# Reworking a nanobody against a NIPSNAP domain-containing protein, swap by swap

The target is a NIPSNAP domain-containing protein from Bacteroidota.

Target sequence, numbered from its first residue: MRKIITLLTVLLVSSLVMGQNQERLSVHFFDVPQNLESEFLKFNSEVNKTLENAGYGKNFYKLYRVKNSDQEKTLRYFQISSYTSDKHYEMTHDVGKEYEDLWNEMWDSEIGKKVWTFDNKTHIYRKVFRVEN

Starting nanobody, numbered straight along the chain rather than by an antibody scheme: EVQLVESGGGLVQAGGSLRLSCAASGSILSLSLMGWYRQAPGKQRVVVASIRRSGSSKYSNSVKGRFTISRDNAKNTVYLQMNSLKPEDTAVYYCWLPRTIDFQYWGQGTQVTVSS

Co-folded model of the target and the binder:
């Protein structure tokens, strides 16, 4: 009885830990200069196509533009992507050469220099979990 | 699939120099952006320097003029030459590689300690 109860307790704890793989999002806020918007939308569309071709669905990276801009000549954007597990996250970032080439080209482009900043000023990135209630 | 291995950290007197190296290995060898972050005790991890495949580089204001980032694309290696070191440069230094904007590789870190 005690050994069976201990084994069941360990199995229940292990199952709860293993079964708590929650939906998570990557959430980005950033600004796009107006003169770069068409190129940025083309990039986002091309990347989404690589994910669609790999079977991850259409519009994997969802873009939202703030309806009324707070600043002249810049457009405020919000981008989200959704993941069901750590494995799903890893696989959707390893979809092949075309995906990698798009990102490599992006880093040297004006979009990569002006939109994708790492100084926590115009680009805010958060990984978030859905809160259960 | 990409691994980043830092080396060159250690203990040095104020005013001294260290050279950090980061070797990248794995399935992606044509890398367009690499860099260094550091994390001082009790603080957030912050960017120190970054370098593009073209050689174009950026520095935080706290290290500009003292630190030089460089890369050897044939060896998939990035370097950080740290001169005129100060005690406030004491931190764990992390090699960093953003594969995409939200998928980034990090090294395990190398300790740099600058004594007064």
């Amino acid at each position: 009885m005690r050994k069976i109860i201990t084994l069941l307790t360990v199995l229940l704890v292990s199952s709860l830990v293993m079964g708590q793989n929650q939906e998570r999002l990557s959430v980005h806020f950033f600004d796009v200069p107006q003169n770069l918007e068409s190129e940025f939308l083309k990039f986002n569309s091309e990347v989404n196509k690589t994910l669609e071709n790999a079977g991850y669905g259409k519009n994997f990276y969802k873009l939202y533009r703030v309806k009324n801009s707070d600043q002249e000549k810049t457009l405020r954007y919000f981008q989200i992507s959704s993941y069901t597990s750590d494995k799903h996250y890893e696989m959707t970032h390893d979809v092949g050469k075309e995906y990698e080439d798009l990102w490599n080209e992006m880093w040297d482009s004006e979009i990569g220099k002006k939109v994708w900043t790492f100084d926590n000023k115009t680009h805010i990135y958060r990984k978030v979990f859905r809160v259960e209630n | 699939e990409v691994q980043l291995v830092e080396s060159g950290g250690g203990l040095v007197q104020a005013g001294g120099s260290l050279r950090l190296s980061c070797a990248a290995s794995g399935s992606i060898l044509s890398l367009s952006l690499m860099g260094w972050y550091r994390q001082a005790p009790g603080k957030q991890r912050v960017v120190v320097a970054s370098i593009r495949r073209s050689g174009s580089s950026k520095y935080s204001n706290s290290v500009k003029g003292r630190f030089t980032i460089s890369r050897d694309n044939a060896k998939n290696t990035v370097y950080l030459q740290m001169n005129s070191l100060k005690p406030e440069d004491t931190a764990v230094y992390y090699c960093w590689l953003p594969r995409t904007i939200d998928f980034q590789y990090w090294g395990q870190g190398t300790q740099v300690t600058v004594s007064s």

No measured affinities support the outcomes below; the structures and the binding verdicts alike are computed.

## W96F and I101P

Both swaps are in CDR3. In the starting nanobody, Trp96 rests against the target's Phe118. Ile101 sits in a largely aromatic pocket, touching His28, Trp103, Trp107, Trp116, Phe118 and His123 of the target.

With both swaps in place, the modelled interface improves, so this variant becomes the template. Phe96 keeps the contact with Phe118, while Pro101 touches only the three tryptophans. Elsewhere, the binder's Val47 now meets Phe118, and the Lys58 side chain hydrogen-bonds to the backbone of Lys113. Proline's rigidity may help hold the loop in shape, but the two swaps can't be separated.

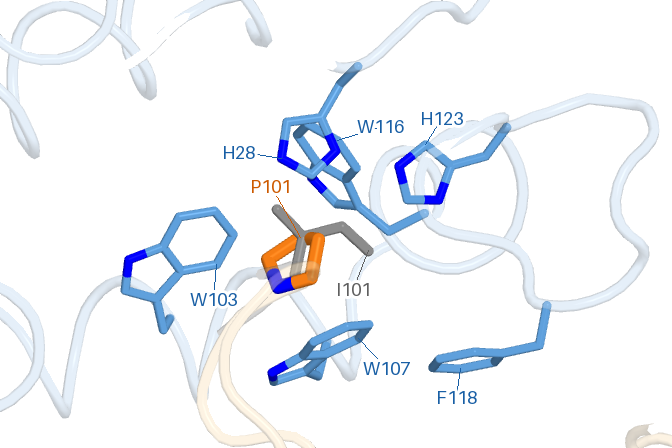
Close-up of I101P, with the old side chain in gray, the new one in orange and target residues including Trp103, Trp107 and Trp116 in blue. These views use one predicted model apiece and draw its polar contacts as dashes; the discussion ignores those that don't recur across predictions.

## R53A, T100L and P101T

In the template, Arg53 in CDR2 forms a salt bridge with the target's Asp108. In CDR3, Thr100 lies among His93, Tyr99 and Trp103, and Pro101 sits against Trp103, Trp107 and Trp116.

This variant comes out far behind in the prediction, and the template stays. The model doesn't settle on a reliable placement, so there are no new contacts to interpret. One plausible factor is the loss of proline's rigid ring beside the tryptophans, though three changes came together.

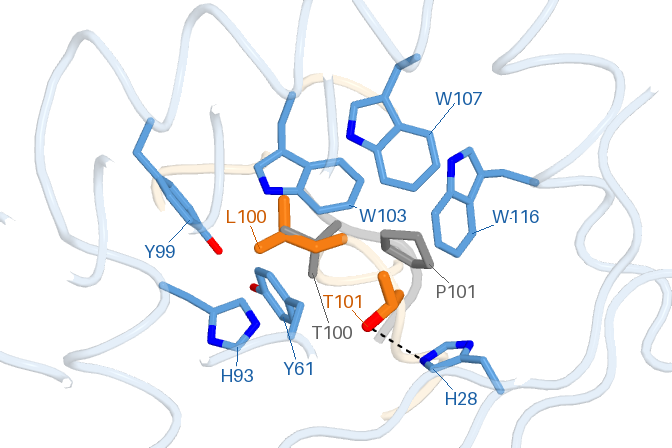
Close-up of P101T and T100L, with target residues including His93, Tyr99, Trp103 and Trp107.

## R53K, T100N and P101A

The same three binder positions change again, from the same starting contacts: Arg53 with Asp108, Thr100 with His93, Tyr99 and Trp103, and Pro101 with the three tryptophans. This time Lys53 keeps the positive charge, Asn100 is polar and Ala101 is small and nonpolar.

The modelled interaction is again much weaker, and the template is unchanged. No trustworthy placement emerges here either. Keeping a positive charge at 53 isn't enough to rescue this combination, and alanine, like threonine, lacks proline's ring. That fits the same tentative reading, without proving which swap does the damage.

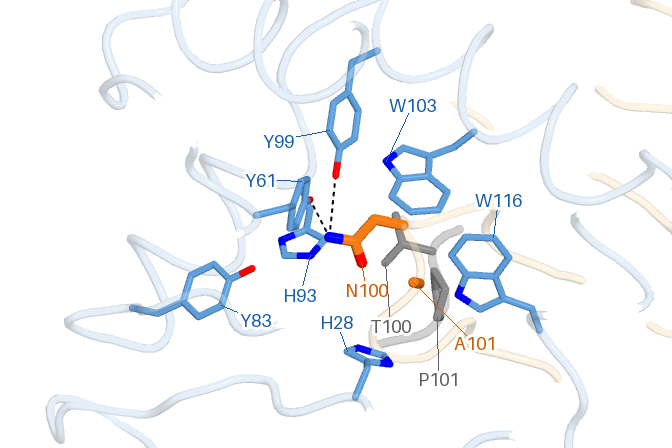
Close-up of T100N and P101A, with target residues including His93, Tyr99, Trp103 and Trp116.

## S30N and T100I

Ser30, in CDR1, has only a faint contact with the target's Asn104. Thr100 is still tucked among His93, Tyr99 and Trp103.

The pair is a far poorer predicted binder, so the template holds. Once more the model gives no dependable placement. Isoleucine is bulkier than threonine and may be hard to fit among those rings, but Asn30 arrived at the same time and could share the blame.

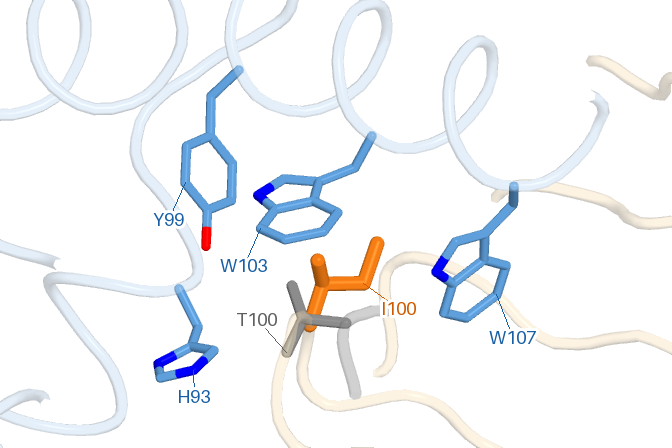
Close-up of T100I, with His93, Tyr99, Trp103 and Trp107 of the target.

## S54D and R99P

Ser54 in CDR2 just grazes the target's Asp108. Arg99 in CDR3 does more: it forms a salt bridge with Glu100, and its backbone hydrogen-bonds to Trp107.

The modelled interface deteriorates, and the template is kept. Asp54 makes no lasting contact, and Pro99 rests on Trp103 and Trp107. The whole binder shifts: Arg52 picks up a salt bridge with Glu100, Ser32 a hydrogen bond to it, and Leu29 touches Glu90, while Leu33 and Val47 lose their contacts with Phe118. Proline has no charge with which to answer Glu100, which may be part of the cost.

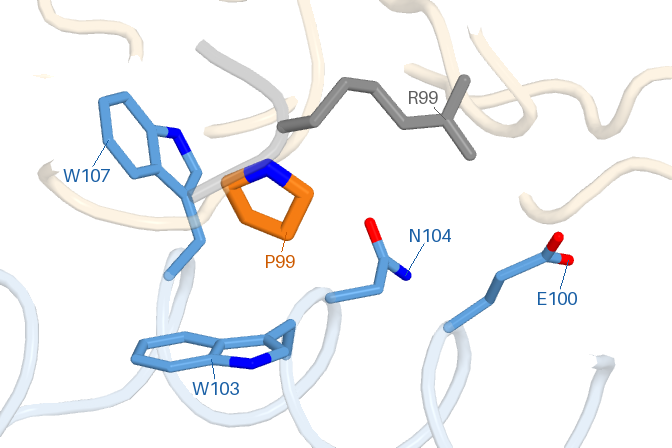
Close-up of R99P, with Glu100, Trp103, Asn104 and Trp107 of the target.

## S30G and S32G

Both CDR1 serines lose their side chains here. Ser30 has that faint contact with Asn104, while Ser32 lies against Asn104 and Trp107.

This variant comes out ahead in the prediction and is the new template. Gly30 makes a backbone hydrogen bond to Asn104, and Gly32 keeps only light contacts with Asn104, Trp107 and Asp108. Nearby, the Ser54 side chain now hydrogen-bonds to Asp108, and that of Arg99 to the backbone of His93. Less bulk in CDR1 may let the loops settle better, though the credit belongs to the pair.

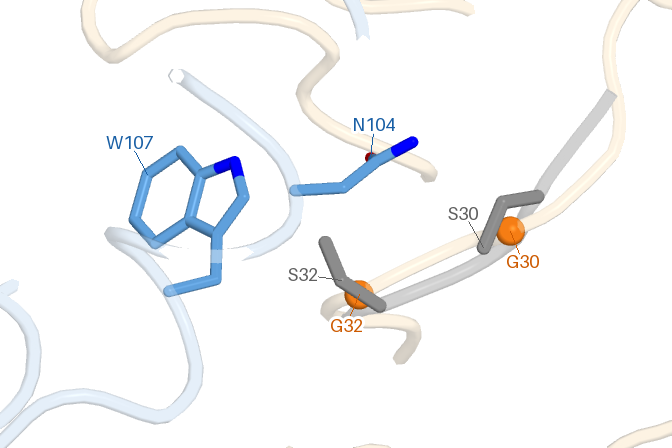
Close-up of S32G and S30G, with Asn104 and Trp107 of the target.

## G32T, S54T and T100Q

Gly32 makes light contacts with Asn104, Trp107 and Asp108. Ser54 hydrogen-bonds to Asp108, and Thr100 sits among His93, Tyr99 and Trp103.

The modelled interaction gets weaker, leaving the template in place. The binder adopts a different placement, in which Thr32 meets Asp94 and Thr54 has no stable partner. Gln100 forms a backbone hydrogen bond to His93 and rests on Trp103 and Trp107, no longer reaching Tyr99. All three new side chains are larger than the old ones, so crowding is a reasonable guess, but the model can't say where.

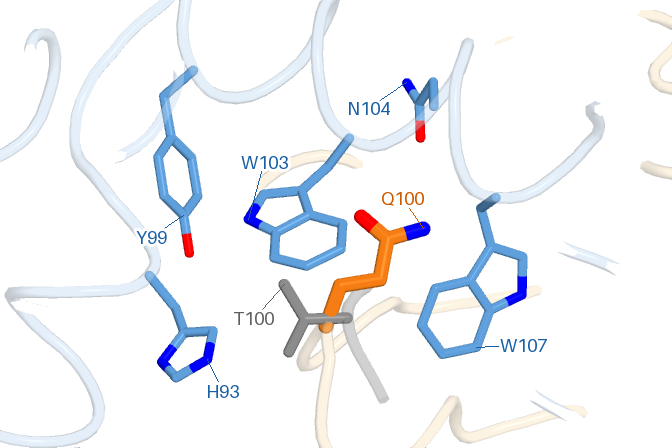
Close-up of T100Q, with target residues including His93, Tyr99, Trp103 and Trp107.

## G32T and F96L

Gly32 has the same light contacts as before, and Phe96 rests against the target's Phe118.

This is a much poorer predicted binder, and the template stands. The direct contacts look healthy: Thr32 touches Asn104 and hydrogen-bonds to it through its backbone, and Leu96 still meets Phe118. What disappears is the hydrogen bond from Ser54 to Asp108. Leucine also lacks the aromatic ring that phenylalanine offers Phe118, yet neither change clearly accounts for so large a drop.

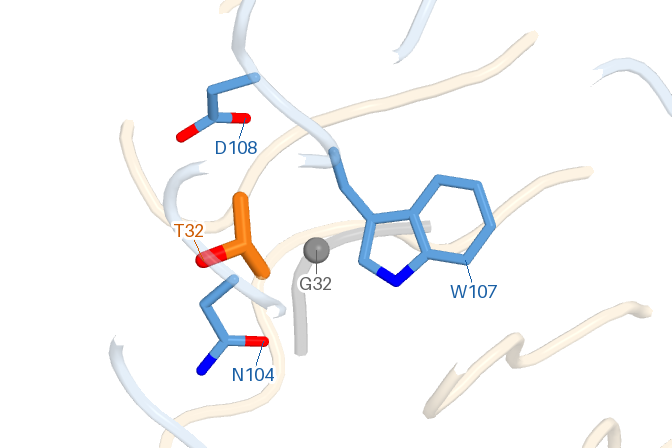
Close-up of G32T, with Asn104, Trp107 and Asp108 of the target.

## P98G

This is a single swap in CDR3. Pro98 lies against Trp107 and Phe118 of the target, and its backbone hydrogen-bonds to Trp107.

The modelled interface deteriorates sharply, so the template doesn't change. Gly98 retains only a trace of contact with Trp107, and Arg52 no longer lies against Lys113. Here the swap stands alone, so the loss can be assigned to it. Glycine has no side chain to cover the aromatic residues and is more flexible than proline, which probably explains much of the effect.

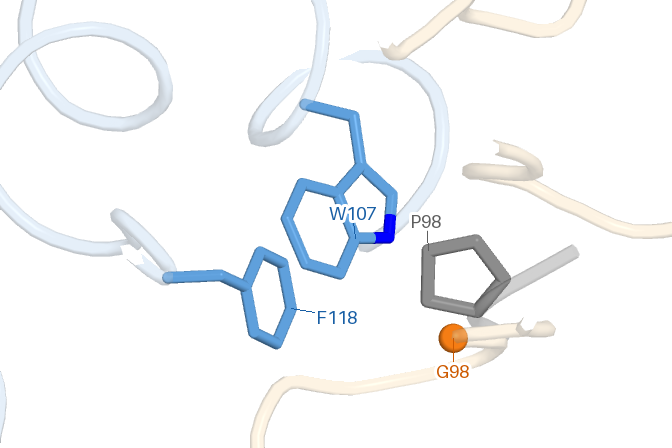
Close-up of P98G, with Trp107 and Phe118 of the target.

## R53K, P98D and D102V

Arg53 now only brushes Asp108. Pro98 covers Trp107 and Phe118 and has its backbone hydrogen bond to Trp107. Asp102, also in CDR3, hydrogen-bonds to Ser26 and His93 through its side chain and to Tyr89 through its backbone, and touches Tyr125.

The variant falls far behind in the prediction, and the template remains. The model offers no reliable placement. Valine can't replace the hydrogen bonds of the aspartate side chain, a likely contributor, but the three swaps can't be untangled.

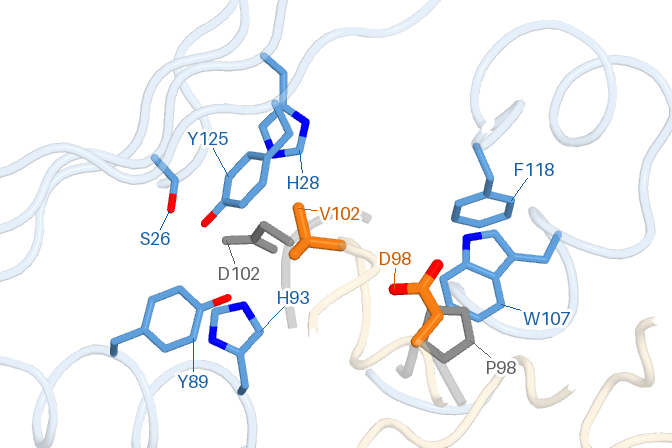
Close-up of D102V and P98D, with target residues including Ser26, His93, Trp107 and Phe118.

## K58D

Another single swap, this time in CDR2. The Lys58 side chain hydrogen-bonds to the backbone of the target's Lys113.

The modelled interaction gets stronger, and this variant becomes the template. Oddly, Asp58 makes no lasting contact of its own; the one gain is Leu29 touching Glu100. The contacts therefore don't explain the result. Charge might: the swap removes a positive side chain from the neighborhood of Lys113 and puts a negative one there.

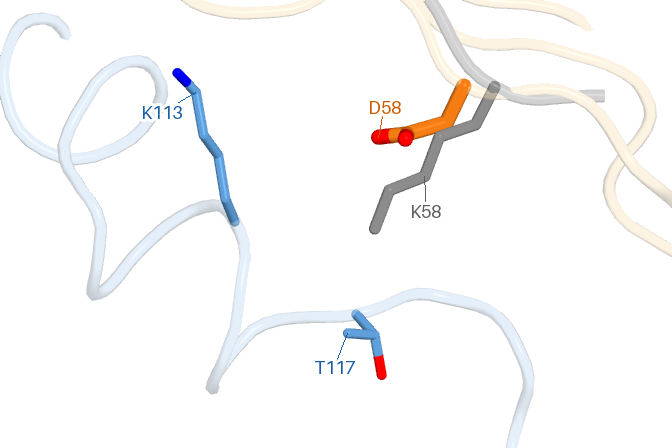
Close-up of K58D, with Lys113 and Thr117 of the target.

## L29A and F96L

Leu29, in CDR1, touches Glu100 and makes a backbone hydrogen bond to Asn104. Phe96 rests on Phe118.

The pair is a poorer predicted binder, and the template is retained. Ala29 still touches Glu100 and bonds to it through its backbone, but Leu96 has no stable contact. Gly30 and Arg53 gain contacts with Asn104 and Asp108, while Val47 loses Phe118, Arg52 loses Trp107 and Ser54 loses Asp108. Losing the ring-to-ring contact at Phe118 may matter, though Ala29 can't be ruled out.

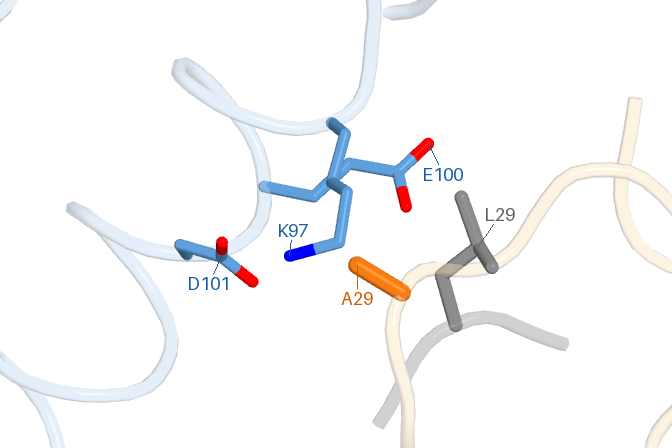
Close-up of L29A, with Lys97, Glu100 and Asp101 of the target.

## D102Y

Asp102 changes alone. Its side chain hydrogen-bonds to Ser26 and His93, its backbone bonds to Tyr89, and it also touches His28 and Tyr125.

The modelled interface deteriorates, so the template carries on. Tyr102 still lies against His28 and Tyr125, but all the hydrogen bonds are gone. Tyrosine brings more surface but no acid group, and in this polar corner the acid seems to count for more.

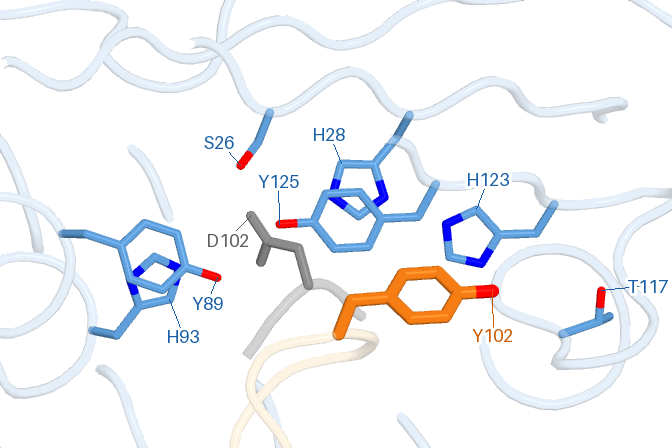
Close-up of D102Y, with target residues including Ser26, His28, Tyr89, His93 and Tyr125.

## L29Y, L31I and D102E

Leu29 touches Glu100 and has a backbone hydrogen bond to Asn104. Leu31, also in CDR1, barely meets Asn104. Asp102 has the hydrogen bonds to Ser26, His93 and Tyr89 described above.

Together, the three swaps give a better predicted binder, which is the new template. Tyr29 spreads over Gly96, Lys97 and Glu100, with a backbone hydrogen bond to Glu100, and Gly30 bonds to Asn104. Ile31 changes little. The Glu102 side chain hydrogen-bonds to Ser26, His28, Tyr89 and His93. Glutamate keeps the acid on a longer side chain, which may explain the added partners, but the gain is shared among three swaps.

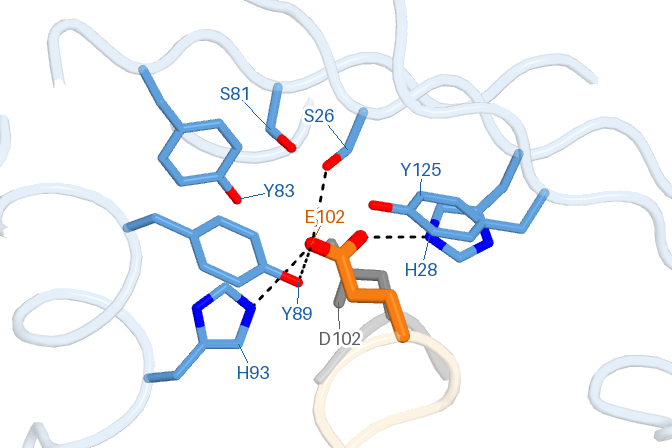
Close-up of D102E, with target residues including Ser26, His28, Tyr89 and His93.

## I31R, G32I and R99W

Ile31 grazes Asn104, and Gly32 makes a backbone hydrogen bond to it. The Arg99 side chain forms salt bridges with Asp94 and Glu100 and hydrogen-bonds to the backbone of His93.

The modelled interaction becomes far weaker, and the template is kept. Arg31 lies against Asn104, but Ile32 loses the backbone bond. Trp99 keeps the bond to His93 and touches Glu100, yet Tyr29 loses Gly96, Lys97 and its bond to Glu100. Tryptophan carries no positive charge to pair with the two acids, a probable part of the loss.

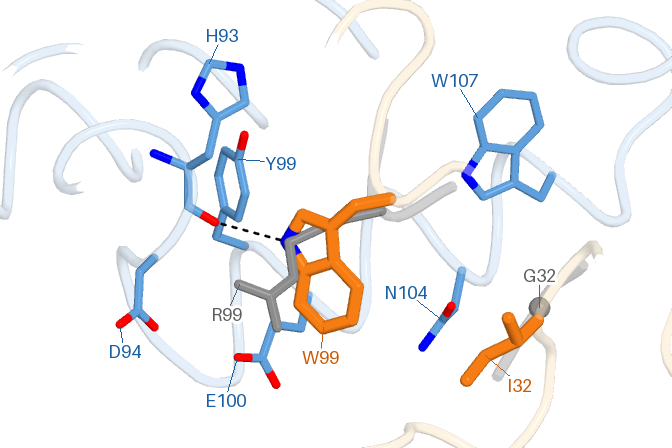
Close-up of R99W and G32I, with target residues including His93, Asp94, Glu100 and Asn104.

## The best design

The best design overall is the variant that introduced L29Y, L31I and D102E on top of the earlier accepted swaps. It is predicted to be far better than the starting nanobody, with a confident modelled interface.

Final nanobody sequence: EVQLVESGGGLVQAGGSLRLSCAASGSIYGIGLMGWYRQAPGKQRVVVASIRRSGSSDYSNSVKGRFTISRDNAKNTVYLQMNSLKPEDTAVYYCFLPRTPEFQYWGQGTQVTVSS

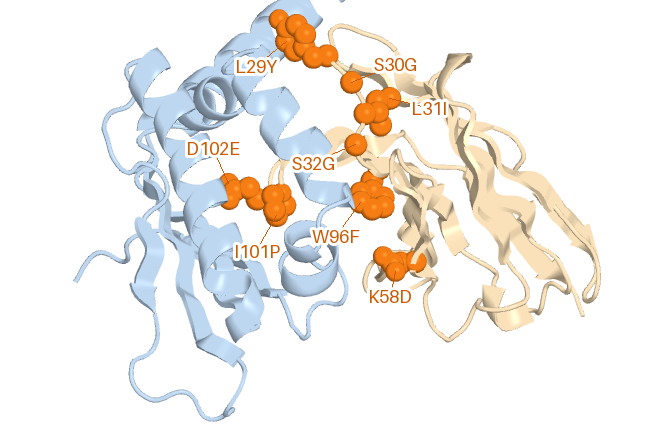
The whole final complex, with the target in pale blue, the binder in pale orange and the side chains that differ from the start as orange spheres.

## What this target wants from a binder

The predictions favor a CDR3 that covers the target's aromatic patch with compact, fairly rigid side chains. Pro98 has the clearest support, since glycine alone is costly there. Pro101 and Phe96 arrived together in an improved variant. Later replacements at either position all came out behind, always alongside other swaps, so an aromatic residue at 96 and proline at 101 are sensible but less certain choices.

Thr100 is best left alone on this evidence: leucine, asparagine, isoleucine and glutamine, all larger, each appear only in losing combinations. Next to it, Arg99 suits the acidic pair Asp94 and Glu100, and neither proline nor tryptophan supplies that charge. At 102, an acid is favored. Tyrosine alone is worse, valine sits in a losing combination, and glutamate belongs to a winning one.

In CDR1, the predictions lean toward glycine at 30 and 32, and bulkier residues at 32 always appear in losing variants. Tyrosine at 29 looks promising, though it was never tested alone. In CDR2, aspartate at 58 is favored over lysine by a clean single swap, even if the contacts don't show why. Arg53 and Ser54 are safest kept, as every variant that changes them falls behind, but never on their account alone.

What to avoid, then, is extra bulk at 32 and 100, a flexible glycine at 98, and the loss of charge at 99 or 102.